The binder covers a patch of the NifZ protein made of two largely hydrophobic stretches of β-strand, bordered by loops that carry acidic side chains. Structures and outcomes here are both computed: a prediction's score ranks each mutant, and nothing is measured.

Target: MRPKFTFSEEVRVVRAIRNDGTVAGFAPGALLVRRGSTGFVRDWGVFLQDQIIYQIHFPETDRIIGCREQELIPITQPWLAGNLQYRDSVTCQMALAVNGDVVVSAGQRGRVEATDRGELGDSYTVDFSGRWFRVPVQAIALIEEREE

Starting minibinder: GKVLNVLYIFVVKDKNGNWLLHASVHVEGDDEEKLLKEAKNQIFDFVEKHRERFGDDIEKVKEEIEEAKSVKEAAKRFQKILEKYFQ

The predicted pose of the binder on its target:
Amino acid sequence: MRPKFTFSEEVRVVRAIRNDGTVAGFAPGALLVRRGSTGFVRDWGVFLQDQIIYQIHFPETDRIIGCREQELIPITQPWLAGNLQYRDSVTCQMALAVNGDVVVSAGQRGRVEATDRGELGDSYTVDFSGRWFRVPVQAIALIEEREE
Amino acid sequence: GKVLNVLYIFVVKDKNGNWLLHASVHVEGDDEEKLLKEAKNQIFDFVEKHRERFGDDIEKVKEEIEEAKSVKEAAKRFQKILEKYFQ
């Protein structure tokens, strides 16, 4: 058994979940789950080659919505709504250099792929145009996406 | 003159491609000599924090960094040092 979460476990969604066009009864792009919502694992399955999707029941809306493993944290994990989360869009606040060469420009856009803790404080793995870098929080700023 | 604002990122990966070490050096300013001093000081702080990794080589490592004449050179030397002493 390889899933991180088990049946009836309470979890928190760390990003807004929008309909990718596959959920009947909602327009494509419609908001299905608000960032920070909590719910309970009801099932899970492997989808699209090794992607684990959890079926999460959200009591507030009485909906069961499929969530990726990276979109969920255990309810026992501390979470603040203002922290950067998986799949947040960010801008780079300064030039980034690897091996002495600048590889990301100030202002370049990226997307959070992981959140990390370490001796440098909170850090993030960010995808800048297909290249992944671990950066401290000071290097990036959130781009707020419009909600409907 | 223009103010530089650069974060130098240093990564060592294990044999499986997993991230083993992440370190960074941040410099900001318009004075190249001051930027170089700031970069070296941050590297020296890292080296002292991980003194046990370098063992008897620690003074040689510090000398190698001290000899760098630019932030870019210091960064390149530091990356090679990390690859040698952190696996």

The binder has 87 residues, so any higher residue number below belongs to the target. Its first strand pairs with the target's backbone at Ala95 and Ala97, while its second strand and third helix add side-chain contacts. Each mutant is built on the working design, meaning the best so far.

## Mutant 1: H26L

His26, on the binder's second strand, rests against target Met94. With leucine there, the mutant scores far below the starting design and is dropped. No reliable pose emerges. Leucine would seem a natural partner for methionine, so histidine's flat shape or polarity may matter here.

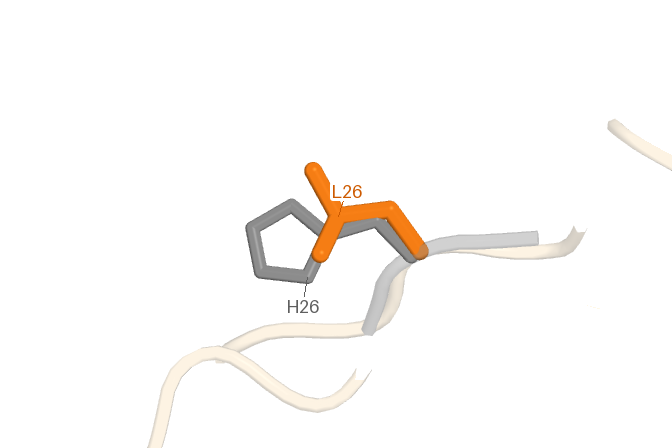
H26L with the old binder overlaid on the new pose, old side chain gray and new orange; target residues, blue in other close-ups, are too distant to draw. Each close-up shows one of several predicted models, with close polar atoms joined by dashes; the discussion ignores those that don't recur across predictions.

## Mutant 2: V11Y, L20I, K76R

Binder Val11 and Leu20, on the first and second strands, have no consistent target contact, while Lys76 on the third helix lies against Asn99. The mutant scores about level with the working design, which stays.

Tyr11 reaches target Val98 and Arg134, hydrogen bonding to the latter's backbone, and Arg76 trades Asn99 for a salt bridge to Asp101. Binder Leu21 picks up Leu120, but His22 lets go of Arg134, so gains and losses may cancel.

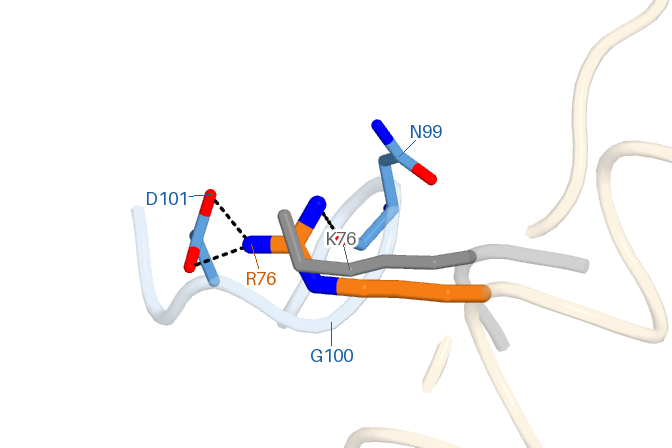
K76R beside target Asn99, Gly100 and Asp101.

## Mutant 3: H22E, K49H, K72N

Second-strand His22 leans on target Arg134 and hydrogen bonds to its backbone. Third-helix Lys72 touches Gly100 and pairs with Asp101, while first-helix Lys49 has no regular partner. The triple underperforms badly in silico and is discarded.

The binder cannot be placed with confidence. Losing the salt bridge and adding negative charge near acidic loops are plausible causes, but the edits cannot be separated.

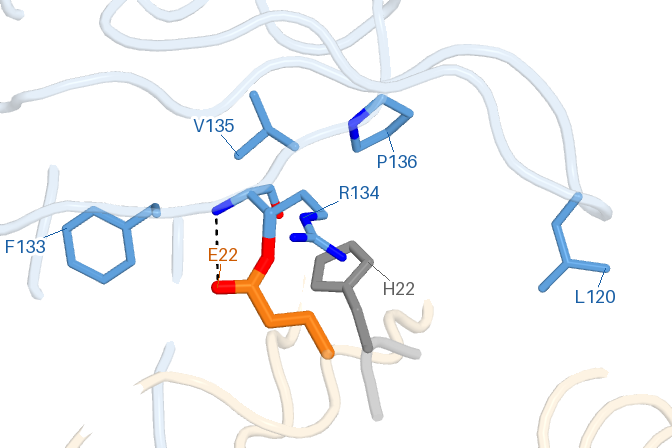
H22E with target Leu120 and Phe133 through Pro136.

## Mutant 4: L20I

This edit alone moves a side-chain branch at binder position 20, where leucine makes no lasting target contact. It scores above the starting sequence and becomes the working design.

Ile20 makes no lasting contact either, so the contacts don't explain the gain. One possibility is that β-branched isoleucine steadies the second strand. In this model, binder Ile9 lies against Val98 instead of Leu96, and His22 no longer holds Arg134.

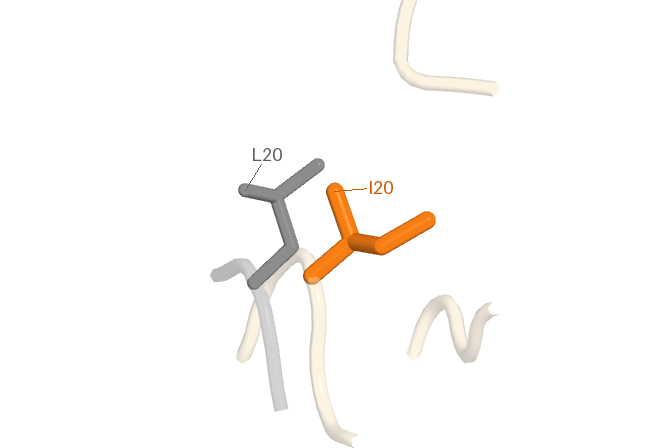
L20I, with no target residue near enough to draw.

## Mutant 5: L7A

Leu7, on the first strand, nestles among target Met94, Leu96 and Pro136, and its backbone bonds to Ala95 and Ala97. Trimmed to alanine, it scores below the working design, so leucine stays.

Ala7 keeps the backbone bonds and Met94 but loses Leu96 and Pro136. The pose shifts, bringing binder His22 and Ser24 onto Pro136 and His50 onto Leu120. These contacts apparently cannot replace a leucine filling that hydrophobic patch.

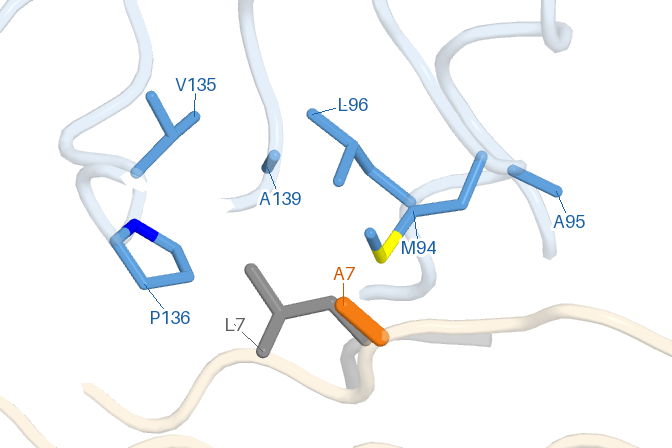
L7A among target Met94, Leu96 and Pro136.

## Mutant 6: I9L, H22F, H50Y

Binder Ile9 touches Val98 and pairs with the Ala97 backbone. Neither His22 nor first-helix His50 has a stable target partner. The result is essentially a tie, and the edits are not kept.

Leu9 adds Leu96 and Pro136, and both new rings settle on target Leu120, as does binder Phe46. Binder Leu21 meets Ser123, and Arg53 forms a salt bridge with Glu119. A longer set of contacts evidently need not improve predicted binding.

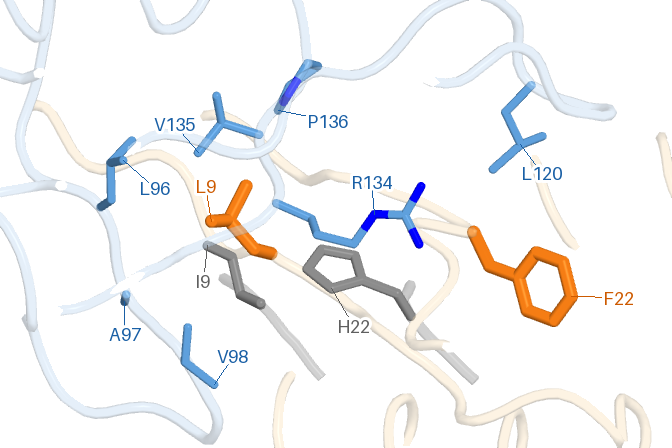
I9L and H22F with target Leu96, Val98, Leu120 and Pro136.

## Mutant 7: H26Y, K76L

These edits enlarge binder His26, which touches Met94, and remove the charge from Lys76, which touches Asn99. The pair scores far below the working design and is set aside.

There is no trustworthy pose to inspect. H26L already suggests that position 26 is sensitive, though leucine may also suit the target's polar loop poorly.

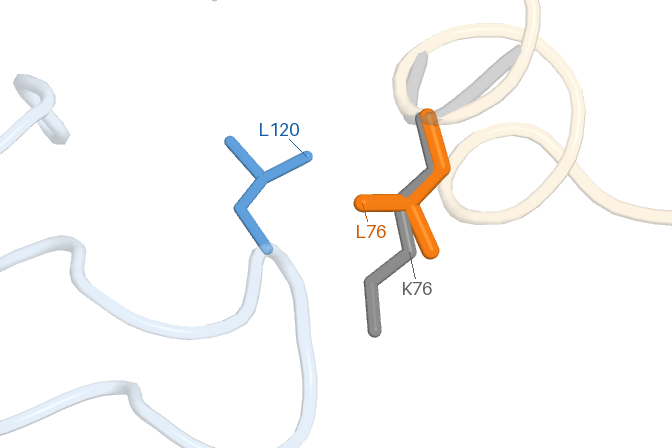
K76L with target Leu120, the old binder overlaid on the new pose.

## Mutant 8: N5Y, I9L

Both positions lie on the binder's pairing strand: Asn5 contacts Met94 and bonds to the Ala95 backbone, while Ile9 does likewise with Val98 and Ala97. In silico, the mutant underperforms by a wide margin and is dropped.

Its placement is uncertain. Since mutant 6 tolerates Leu9, suspicion falls on the bulky tyrosine, which may disturb the strand pairing.

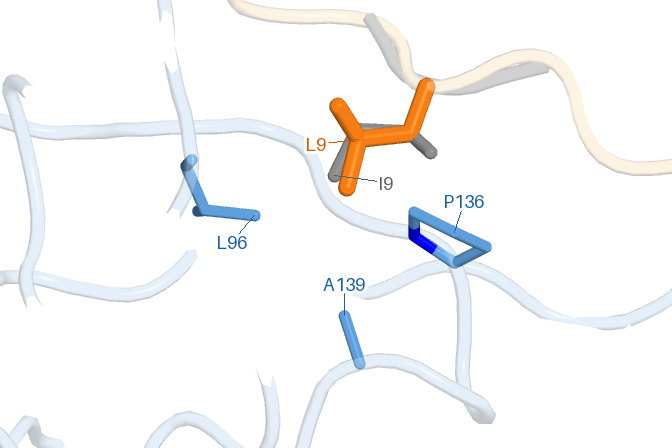
I9L near target Leu96, Pro136 and Ala139, with the old binder superimposed on the new pose.

## Mutant 9: N5W, Y8W, K76D

Tryptophans replace binder Asn5, next to Met94, and Tyr8, which lies over Ala97 and Gly100. Lys76, beside Asn99, reverses charge. This set scores far below the working design and goes no further.

No dependable pose is found. The large rings could crowd the paired strands, and Asp76 could repel target Asp101.

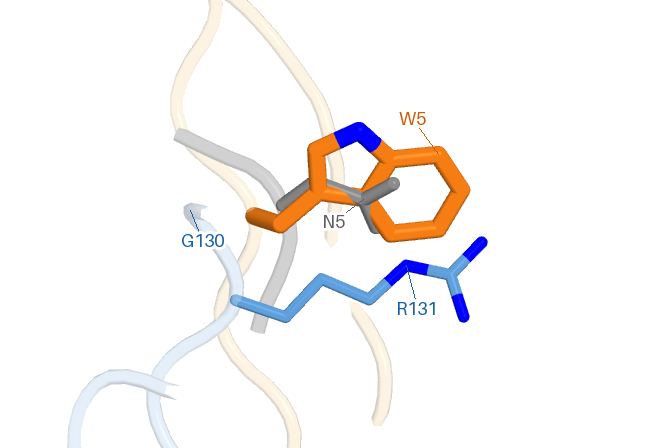
N5W with target Gly130 and Arg131, the old binder laid over the new pose.

## Mutant 10: N5W, K72H, K76Y

Tryptophan again replaces Asn5 beside target Met94, and rings replace the two binder lysines facing the loop from Asn99 to Asp101. The mutant heavily underperforms the working design in silico and is rejected.

Again the prediction settles on no convincing arrangement. Each mutant with a large aromatic at position 5 fares this way, although losing positive charge near Asp101 could also contribute here.

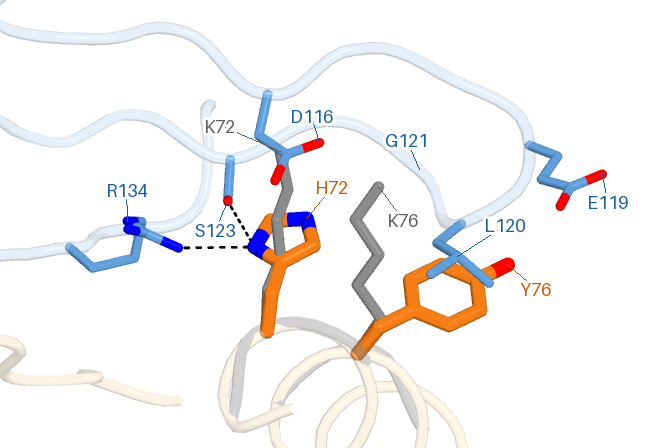
K72H and K76Y near target Asp116, Glu119, Leu120 and Arg134, with the old binder overlaid on the new pose.

## Mutant 11: I9V, V11L

Binder Ile9, against Val98, gets smaller, and Val11, without a steady partner, gets larger. The score is about unchanged, so the working design stands.

Val9 keeps its backbone bond and switches to Leu96, while Leu11 only grazes Arg134. Binder Lys76 exchanges its packing against Asn99 for a hydrogen bond to that backbone and a salt bridge to Asp101. These conservative swaps seem to rearrange contacts without filling much more space.

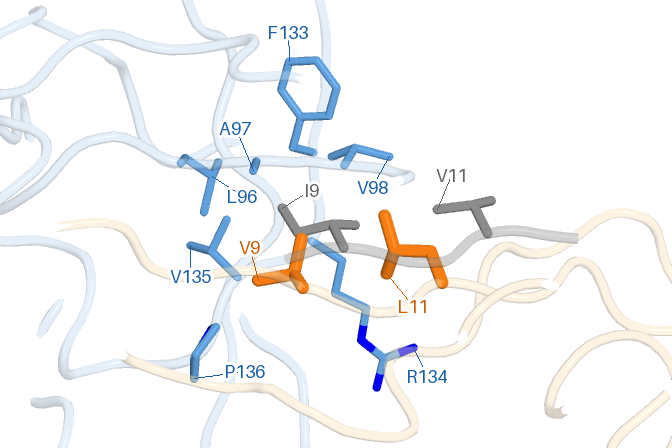
I9V and V11L facing target Leu96, Val98 and Arg134.

## Mutant 12: I9L, V11Y, K76R

Three familiar edits meet, at binder Ile9 beside Val98, the unengaged Val11, and Lys76 beside Asn99. Together they outperform the working design in silico, and all are carried forward.

Leu9 contacts Leu96 and Pro136 while retaining its Ala97 bond. Tyr11 covers Val98 and Arg134 and hydrogen bonds to the Arg134 backbone. Arg76 lies along Asn99, bonds to its backbone and forms a salt bridge with Asp101.

This sequence differs from mutant 2 only by I9L, so leucine appears to help in this setting, though it brings no net gain in mutants 6 or 8. Perhaps Leu9 and Tyr11 fill complementary parts of the hydrophobic surface.

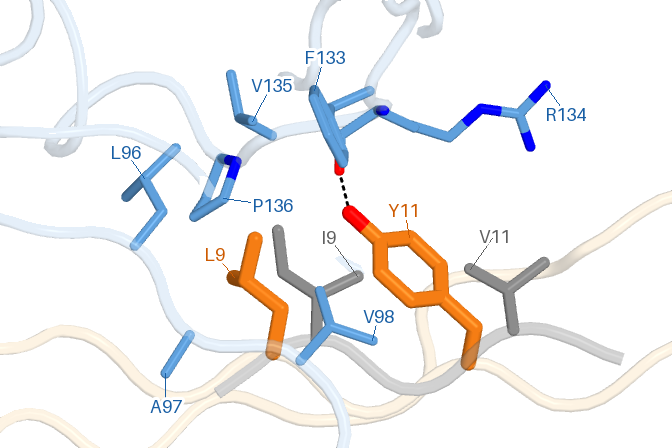
I9L and V11Y with target Leu96, Val98, Arg134 and Pro136.

## Mutant 13: Y8V, Y11E, S24V

Binder Tyr8 covers Ala97 and Gly100, Tyr11 holds Val98 and Arg134, and second-strand Ser24 just brushes Gln138. The mutant scores below the working design and is not retained.

Val8 only skims Ala97, Glu11 hardly reaches Phe133 and Arg134, and Val24 grazes Pro136. Binder Leu9 moves from Pro136 to Val98 and Phe133, and Trp19 gains Arg134, but Leu21 loses Leu120 and His26 loses Met94. The missing aromatic surface is the likely cost, and Glu11 forms no compensating salt bridge.

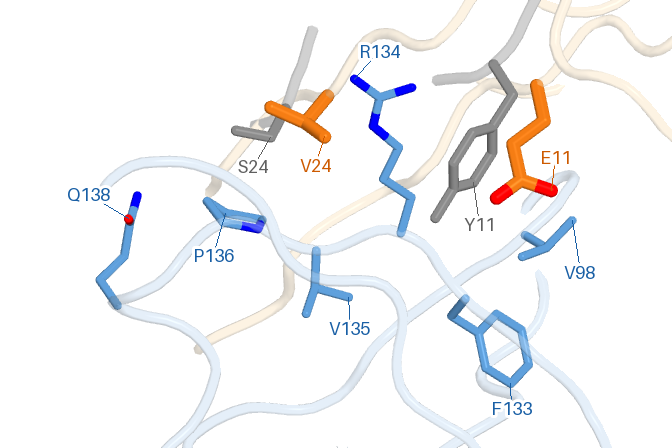
Y11E and S24V with target Val98, Arg134, Pro136 and Gln138.

## Mutant 14: H22L, I58V

Binder His22 now makes only glancing contact with Leu120, and second-helix Ile58 has no regular target partner. This pair scores above the working design and replaces it.

Leu22 rests against target Glu119, presumably along its aliphatic portion, while His26 loosens from Met94. Val58 still has no partner. A better fit against the loop or altered packing within the binder could explain the gain, as neither edit is tested alone.

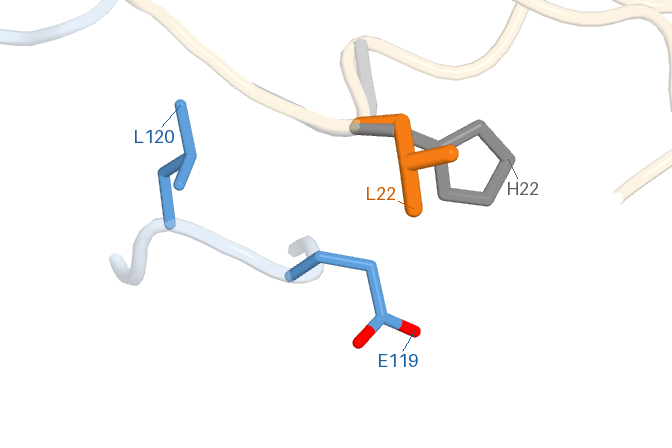
H22L beside target Glu119 and Leu120.

## Mutant 15: H26F, R76T, Q79T

Binder His26 lightly touches Met94. On the third helix, Arg76 engages Asn99 and Asp101, and Gln79 brushes Asn99. The combination underperforms in silico, leaving the working design in place.

Phe26 sits against Met94, so a pose can survive without histidine there. Thr79 still brushes Asn99, but Thr76 loses the loop entirely and binder Tyr8 loses Gly100. Threonine's short, neutral side chain at position 76 is the likeliest cause.

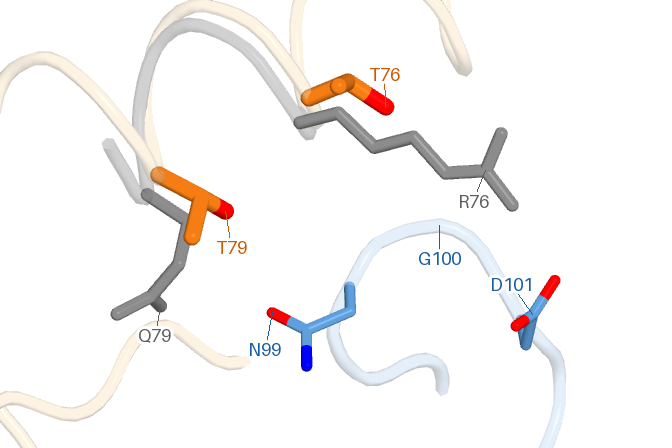
R76T and Q79T opposite target Asn99, Gly100 and Asp101.

## Mutant 16: L21Y, A23M, K72Y

Second-strand Leu21 sits among target Leu120, Arg134, Val135 and Pro136, and Ala23 grazes Leu120. Lys72 contacts Gly100 and Asp101. The mutant scores on a par with the working design and is not adopted.

Tyr21 touches Ser123 and Pro136, Met23 finds no partner, and Tyr72 keeps only Gly100. Both salt bridges to Asp101 disappear, as does Leu22's contact with Glu119. Meanwhile binder Leu7 gains Gln138 and Ala139, and Leu9 gains Val98, which may offset those losses.

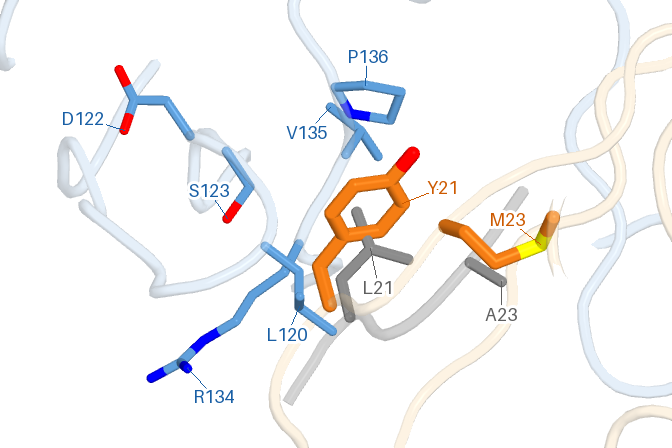
L21Y and A23M with target Leu120, Ser123, Arg134 and Pro136.

## What the predictions favor

The best design is mutant 14, which scores far above the start and carries I9L, V11Y, L20I, H22L, I58V and K76R.

Its sequence: GKVLNVLYLFYVKDKNGNWILLASVHVEGDDEEKLLKEAKNQIFDFVEKHRERFGDDVEKVKEEIEEAKSVKEAARRFQKILEKYFQ

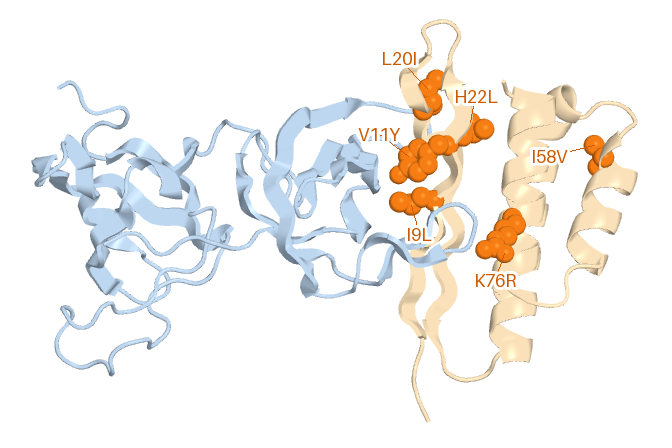
The final complex, target pale blue and binder pale orange, with side chains that differ from the start as orange spheres.

The predictions favor a binder strand whose backbone at positions 5, 7 and 9 pairs with target Ala95 and Ala97. Leucine at 7 has the most direct support, covering Met94, Leu96 and Pro136. Leucine at 9 does best alongside tyrosine at 11, which reaches Val98 and Arg134, while Tyr8 covers Ala97 and Gly100.

On the binder's second strand, the preferred pattern is isoleucine at 20, despite its lack of target contact, and leucines at 21 and 22 toward the target's Glu119 and Leu120. Trp19 adds a backbone hydrogen bond to Arg134. On the third helix, long positive side chains at 72 and 76 suit the loop around Asp101, although its salt bridges can be lost without a net penalty when other packing grows.

The predictions disfavor shrinking Leu7 and, at least in the starting design, putting leucine at 26. With less certainty, because those edits come in groups, they also argue against large aromatics at 5, removing the rings at 8 and 11, and neutral or acidic residues at 76.